User: Which surface of small ribosomal subunit protein uS8 does this minibinder cover?

Target: MTDPVADFLTHLRNATMRRHASVDTSSSKLKLEIARVFKEEGFIAGFTAYTNESGKARLAVELKYDEQGDSVIRGVKRISRPGLRRHAGYDEILPVYNGQGIAVVTTSQGVMTDQACRTHQVGGEILCHIW

Starting binder: SVLKRNRKAAREIAKELKEAYEDLDFSEDEYDEFEEVQTAFYTLLMIIDEHGDDEEERKKHFNELFDKLEKLAESATPKARRLIEIFLREARKL

The predicted pose of the binder on its target:
Amino acid sequence: MTDPVADFLTHLRNATMRRHASVDTSSSKLKLEIARVFKEEGFIAGFTAYTNESGKARLAVELKYDEQGDSVIRGVKRISRPGLRRHAGYDEILPVYNGQGIAVVTTSQGVMTDQACRTHQVGGEILCHIW
Amino acid sequence: SVLKRNRKAAREIAKELKEAYEDLDFSEDEYDEFEEVQTAFYTLLMIIDEHGDDEEERKKHFNELFDKLEKLAESATPKARRLIEIFLREARKL
């Protein structure tokens, strides 16, 4: 059973451990939505969707480090997987890392944070945690 | 219905787990243990949604989840063990 989101999150984690400036991986709509949320929440410096010379959709993610060179991303975890999907209502989502991290949730109103879920009173599938 | 009742009860469990987590003041080193309890809670929600109308199948999956949590508690720190105890106490009422 393949899980492109889990692969994406693993690539991000490995790259931060190696202190790389960026990650380049295959693009997808869901990965782009996750990257958007990560950028908006300050976990990555930016991201770029592009088509390479072979016509393949790519996603480049710019990683973020503090002044001491430590990764802004402290951890990332895949929550819902193919064959083991985890859904929650907005009032059932538990805090991530003492509230310093976020849950990324795909909902009927789009991909958003756990806090946005509470504000809009929607729930959905919990894709991942990042902190 | 049983599904609606169990989902309402699960929301109360989430509330209790959140309050207990805040009270227990987990450190960074202890966060992974809390994450295990979070994952178990989301698995509880999944079982309610997928098997809510099939009492035998639902309780079978609940028992498997509870057994895993009990084993986790055997090696857990006191804070994580307390959180697991709260979860099991409330979830067994379902």
């Amino acid at each position: 059973m393949t899980d492109p989101v889990a692969d994406f999150l693993t690539h991000l984690r490995n790259a931060t451990m190696r202190r790389h400036a960026s990650v380049d991986t295959s693009s997808s709509k869901l990965k782009l939505e996750i990257a958007r949320v990560f950028k908006e929440e300050g976990f990555i410096a930016g991201f770029t969707a592009y088509t390479n010379e072979s016509g393949k959709a790519r996603l480049a993610v710019e990683l973020k480090y503090d002044e001491q060179g430590d990764s802004v991303i402290r951890g990332v975890k895949r929550i819902s997987r193919p064959g083991l999907r985890r859904h929650a209502g907005y009032d059932e989502i538990l805090p991530v890392y003492n509230g310093q991290g976020i849950a990324v949730v795909t909902t009927s109103q789009g991909v958003m944070t756990d806090q946005a879920c509470r504000t809009h009173q929607v729930g959905g599938e919990i894709l991942c945690h990042i902190w | 219905s049983v599904l609606k009742r169990n989902r309402k009860a699960a929301r109360e469990i989430a509330k209790e787990l959140k309050e207990a987590y805040e009270d227990l003041d987990f450190s960074e080193d202890e966060y992974d243990e809390f994450e295990e309890v979070q994952t178990a809670f989301y698995t509880l929600l999944m079982i309610i949604d997928e098997h809510g109308d099939d009492e035998e199948e639902r309780k079978k999956h609940f028992n498997e989840l509870f057994d895993k949590l009990e084993k986790l508690a055997e090696s857990a720190t006191p804070k994580a063990r307390r959180l697991i105890e709260i979860f099991l106490r409330e979830a067994r009422k379902l």

Expert: Two binder helices cover the target's stretch from L84 to N98 and neighbouring strand residues, including K77, I126, H129 and W131. Acidic D91 and E92 lie beside nonpolar L94 and P95. All structures here are computed rather than measured, as is every verdict on whether binding rises, falls or holds.

User: What does Y to F at position 31 of the binder do?

Expert: Computed binding stays about level. This second-helix ring still touches target Y97 and W131 but loses V96 and its hydrogen bond to the Y97 backbone. A new bond from binder T39 to target K77 may compensate. The starting design remains the incumbent, the best so far and the basis for the next design.

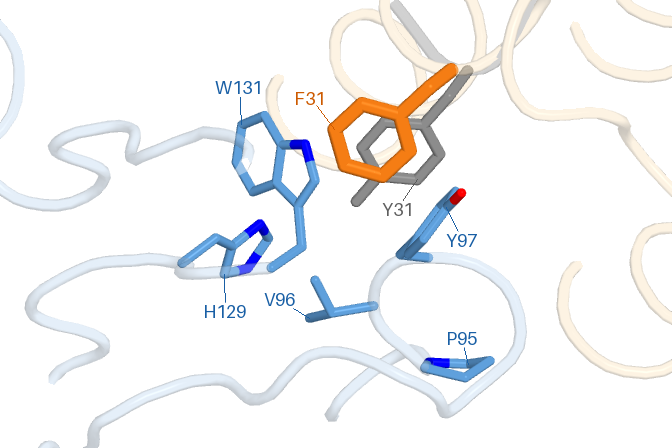
Y to F at position 31, with the old side chain gray, the new one orange, and target residues including Y97 and W131 blue. Only one of the repeated predictions is pictured each time, with dashes for its possible hydrogen bonds; the discussion ignores those that don't recur across predictions.

User: And L to R at position 45?

Expert: Computed binding goes down. Leucine, on the second helix, rests against target A88 and E92. Arginine leaves A88 and forms a salt bridge with E92 while binder R7 loses its own, suggesting that the arginines compete.

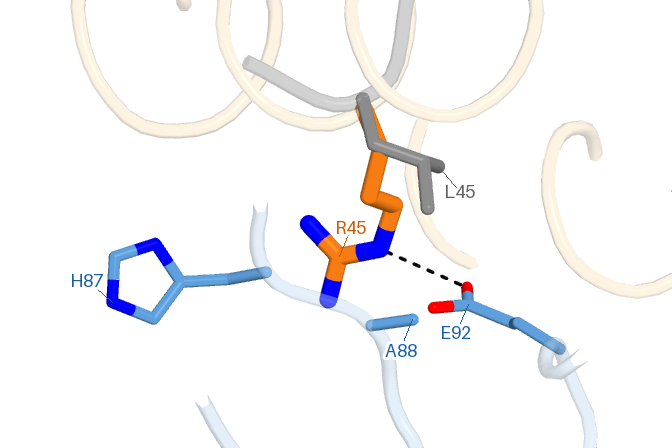
L to R at position 45, beside target A88 and E92.

User: What about M to Q at position 46?

Expert: Computed binding goes up, making this the incumbent. Both side chains reach from the second helix to target L84, so the local contact doesn't explain the gain. Among other shifts, binder F34 meets target P95, and binder E35 trades a hydrogen bond with target H129 for a salt bridge with K77.

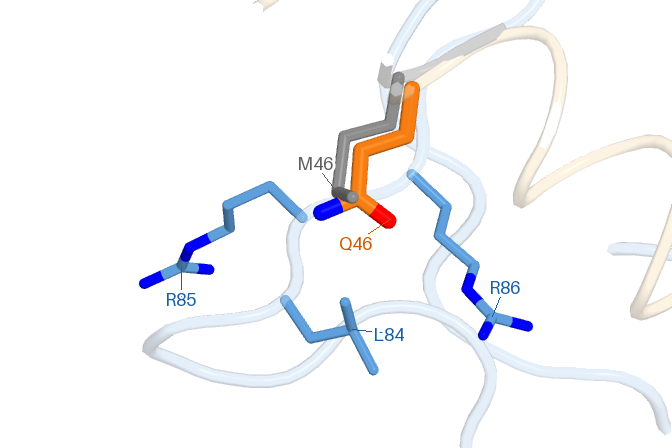
M to Q at position 46, near target L84, R85 and R86.

User: How does R to I at position 7 fare?

Expert: It sends computed binding sharply down. The first-helix arginine pairs with target E92, whereas the shorter, uncharged isoleucine hardly reaches it and cannot form a salt bridge.

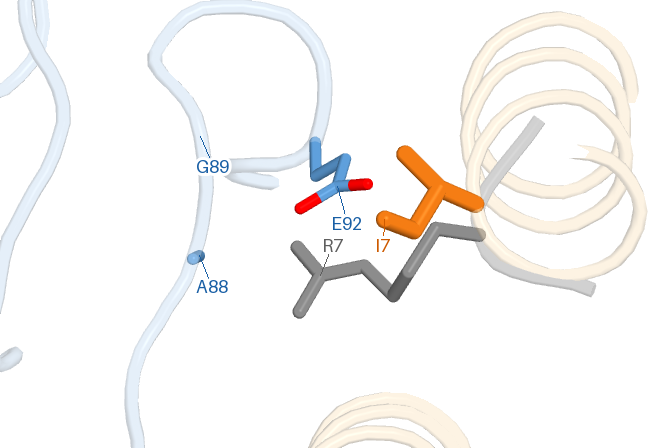
R to I at position 7, with target A88, G89 and E92.

User: R to H at position 11?

Expert: Computed binding falls. In the incumbent, this first-helix arginine lies against target D91 and E92 and forms a salt bridge with D91. Histidine keeps only D91, through a hydrogen bond. Being mostly neutral, it probably suits the acidic patch less well.

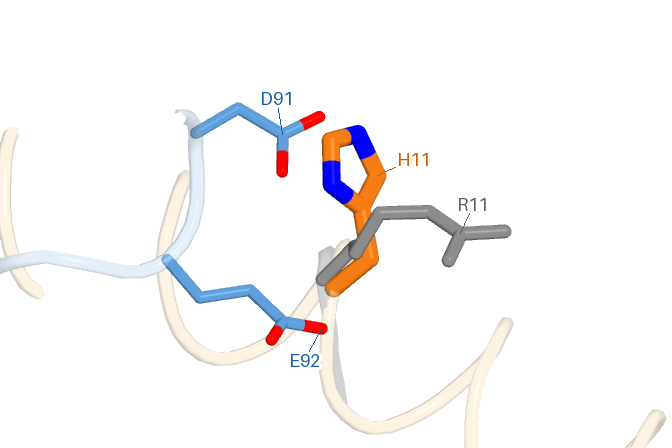
R to H at position 11, beside target D91 and E92.

User: What about F to T at position 26 with Y to M at position 42?

Expert: Together they bring computed binding down. In the binder's loop, position 26 exchanges a glancing contact with target N98 for packing against Y97. On the second helix, methionine touches target I79 and R86 but lacks tyrosine's I126 contact and hydrogen bond to the L94 backbone. Neither replacement can be blamed alone.

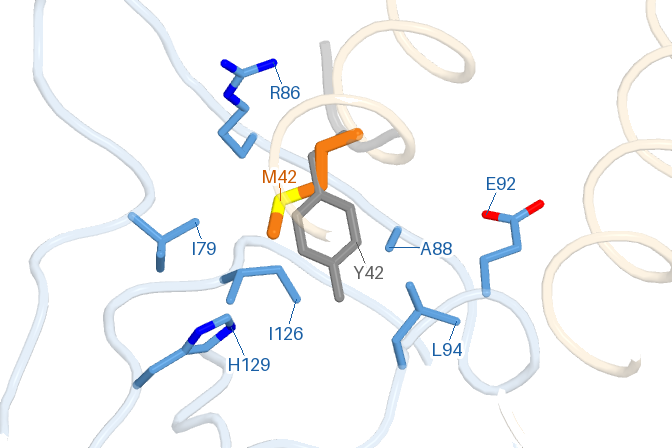
Y to M at position 42, among target I79, R86, L94 and I126.

User: L to K at position 17?

Expert: Computed binding drops steeply. Either side chain on the first helix touches target L94, but lysine brings a charge to a nonpolar contact, which is probably costly. Binder Y21 also loses its packing against target P95.

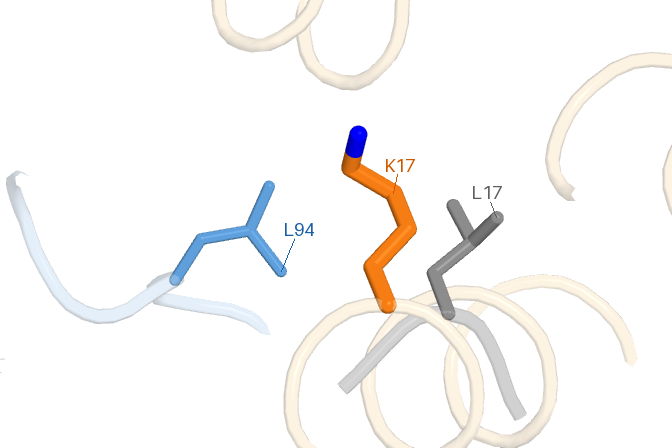
L to K at position 17, next to target L94.

User: How about A to E at position 14 plus Q to D at position 38?

Expert: Computed binding goes far down, and no reliable arrangement of the complex emerges. In the incumbent, first-helix A14 touches target E92, while second-helix Q38 touches L94 and bonds to the P95 backbone. Negative charges may be unwelcome beside those acidic and nonpolar partners, though the two effects cannot be separated.

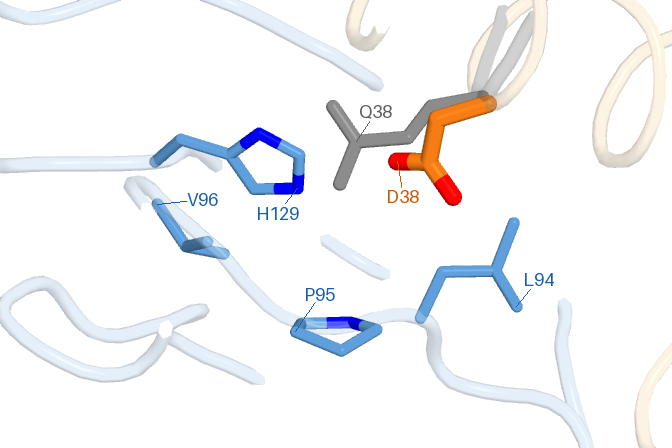
Q to D at position 38, overlaid on the incumbent's pose near target L94 and P95.

User: And R to Y at position 11 with L to A at position 45?

Expert: There is a large fall in computed binding, and the binder's placement is uncertain. Tyrosine cannot keep the salt bridge to target D91, and alanine offers less bulk against A88 and E92. Either change could be responsible.

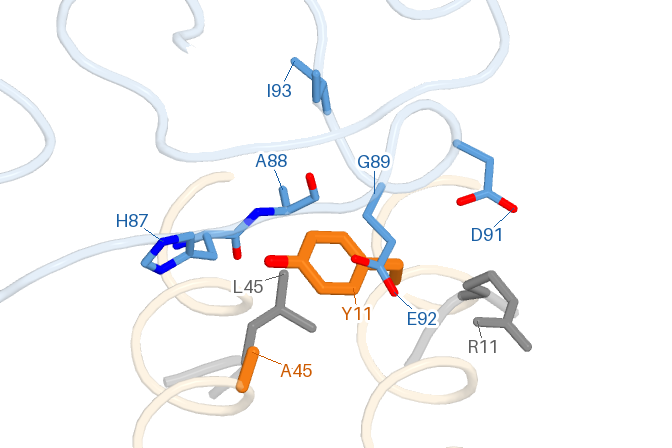
R to Y at position 11 and L to A at position 45, overlaid on the incumbent's pose near target A88, D91 and E92.

User: L to F at position 45?

Expert: Computed binding goes down heavily, with no trustworthy structure to read contacts from. Leucine's space against target A88 and E92 may not accommodate a rigid ring.

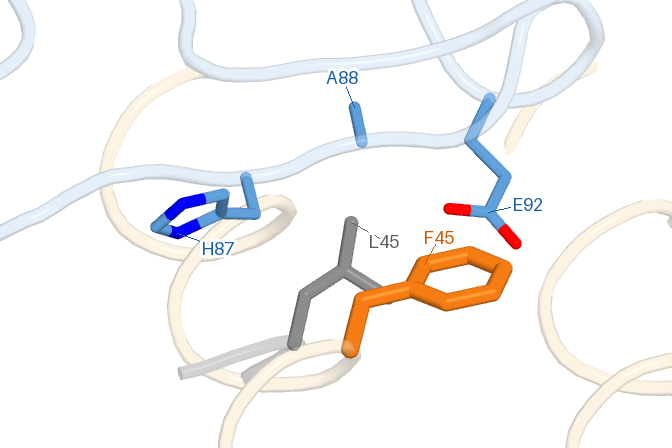
L to F at position 45, with target H87, A88 and E92.

User: What comes of F to M at position 41 and Q to S at position 46?

Expert: The pair lowers computed binding. On the second helix, methionine keeps phenylalanine's contact with target L94 but loses E92. Serine gives up target L84 for a hydrogen bond to the R85 backbone. Lost packing at either site may matter.

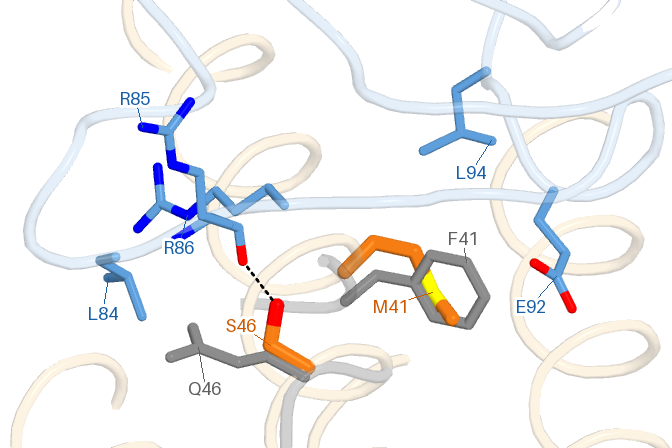
F to M at position 41 and Q to S at position 46, with target L84, R85, E92 and L94.

User: R to M at position 7?

Expert: Computed binding goes a long way down. Methionine only grazes target E92. Like isoleucine, it removes the salt bridge, which suggests that this position needs its positive charge.

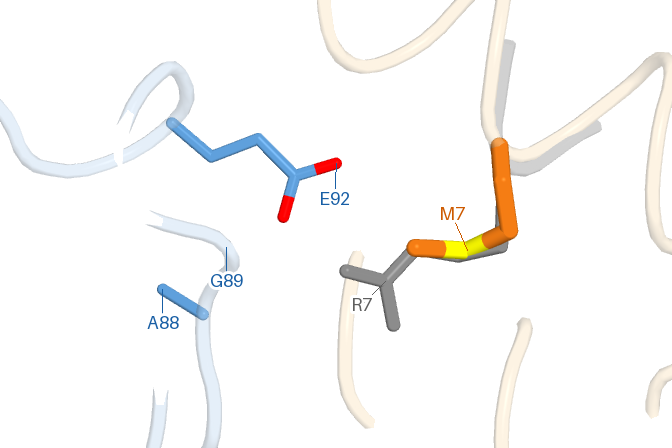
R to M at position 7, near target A88, G89 and E92.

User: Y to E at position 42?

Expert: Computed binding plunges, and the binder cannot be placed with confidence. Tyrosine touches target I126 and bonds to the L94 backbone. A shorter, charged glutamate is unlikely to do either job.

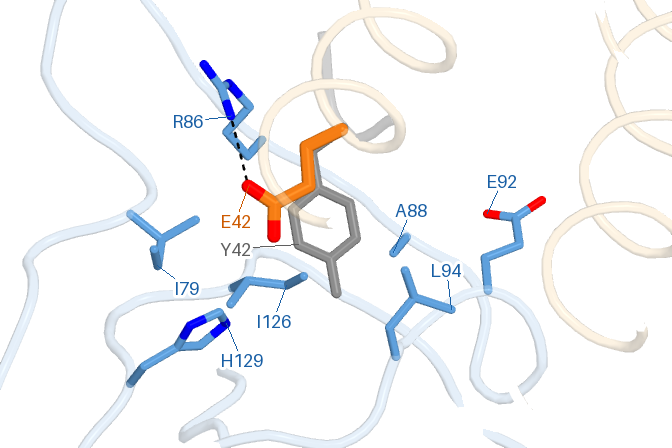
Y to E at position 42, among target R86, L94 and I126.

User: What does K to F at position 18 do?

Expert: It takes computed binding down markedly. The incumbent's first-helix lysine lies along target L94 and P95 and hydrogen-bonds to the backbone of D91 and I93. Phenylalanine retains only P95, and its ring cannot donate those bonds, a likely reason for the loss.

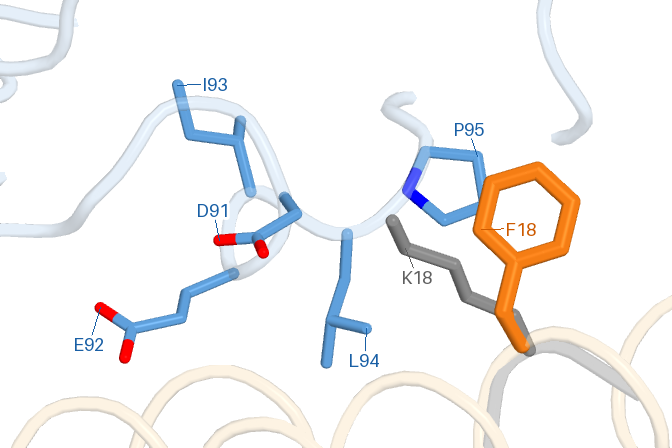
K to F at position 18, beside target D91, I93, L94 and P95.

User: F to Y at position 34?

Expert: Computed binding goes up substantially, and this design becomes the incumbent. The second-helix ring still rests on target P95 and now also hydrogen-bonds to its backbone. The added hydroxyl plausibly anchors a ring that is already well placed.

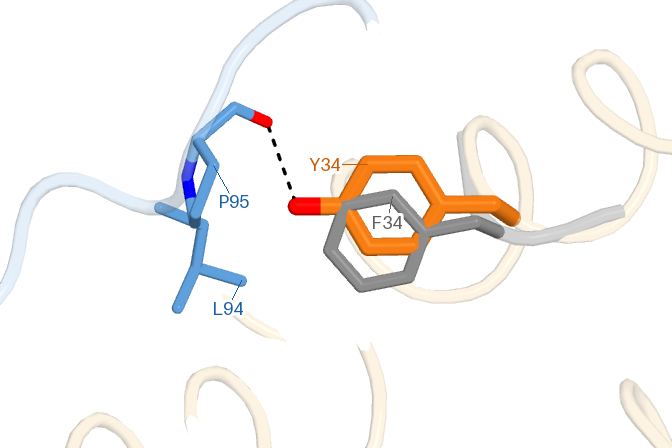
F to Y at position 34, next to target L94 and P95.

User: E to N at position 35?

Expert: Computed binding declines. In the incumbent, this second-helix glutamate only skims target K77 and W131, and asparagine brushes those and H129. Such faint contacts explain little, though longer-range attraction to K77 may be lost.

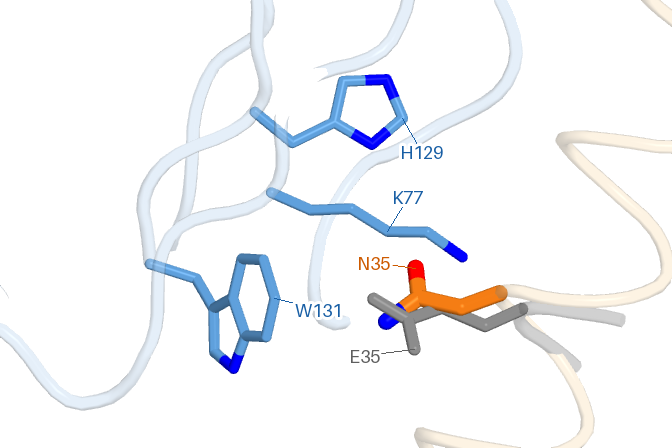
E to N at position 35, near target K77, H129 and W131.

User: And Q to A at position 38 with Q to Y at position 46?

Expert: Computed binding rises, so both replacements join the incumbent. Alanine gives up glutamine's bond to the target P95 backbone and most of its L94 contact, while tyrosine keeps the contact with L84. Binder E35 now engages target K77 and H129. The ring may cover L84 better, or alanine may let the helix settle, but neither is tested alone.

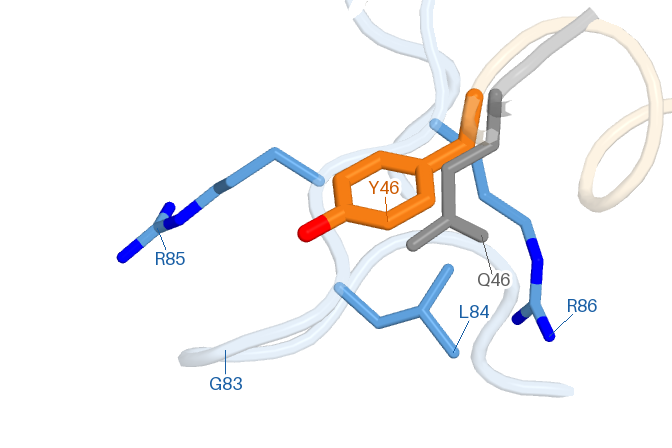
Q to Y at position 46, beside target L84, R85 and R86.

User: What about Y to F at position 31 in this incumbent?

Expert: Here computed binding goes down. The ring keeps target Y97 and W131 and adds V96, but loses the bond to the Y97 backbone. The bond between binder T39 and target K77, which this replacement gains in the starting design, is now lost, perhaps explaining the different outcome. Tyrosine stays.

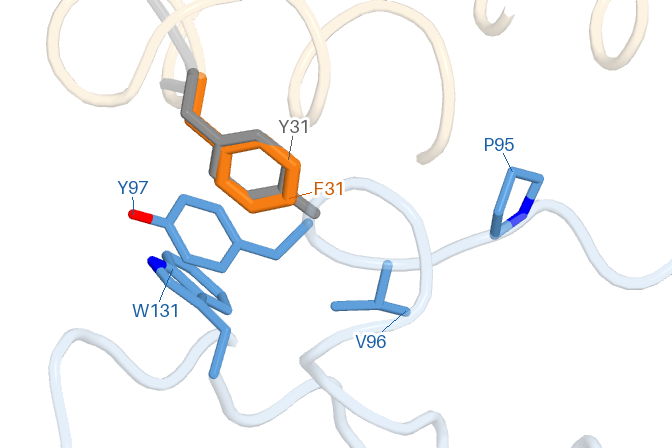
Y to F at position 31, with target V96, Y97 and W131.

User: Which design comes out best overall?

Expert: It is the one with F to Y at position 34, Q to A at position 38 and M to Y at position 46, by way of glutamine. Its computed binding is far above the starting design's, and its interface is predicted with confidence.

Final binder: SVLKRNRKAAREIAKELKEAYEDLDFSEDEYDEYEEVATAFYTLLYIIDEHGDDEEERKKHFNELFDKLEKLAESATPKARRLIEIFLREARKL

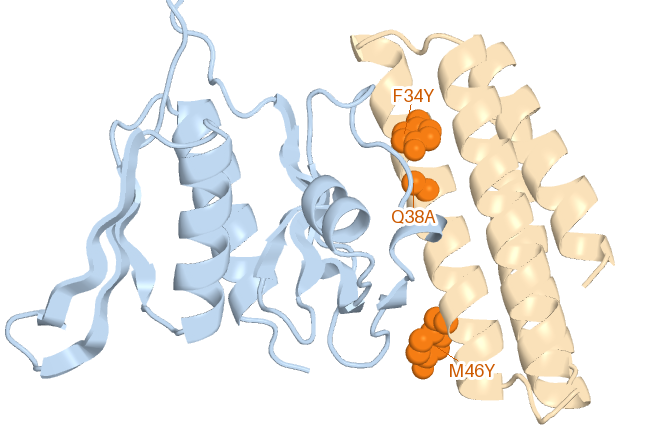
The whole final complex, with the target pale blue, the binder pale orange and side chains that differ from the start as orange spheres.

User: So what does this target want from a binder?

Expert: The predictions favor arginines at binder positions 7 and 11, facing target E92 and D91, and lysine at 18. Beside them they favor nonpolar packing, with leucine at 17 against target L94, leucine at 45 against A88 and, less certainly, phenylalanine at 41.

They also favor tyrosines that both pack and bond to the target's backbone: binder Y34 to P95, Y42 to L94 and, depending on context, Y31 to Y97. Glutamate is preferred to asparagine at 35, and alanine at 38 with tyrosine at 46 is supported as a pair.

They disfavor removing the positive charges, placing a charge at 17 or 42, and putting arginine or phenylalanine at 45. Acids at 14 and 38 are also predicted to weaken binding, at least together.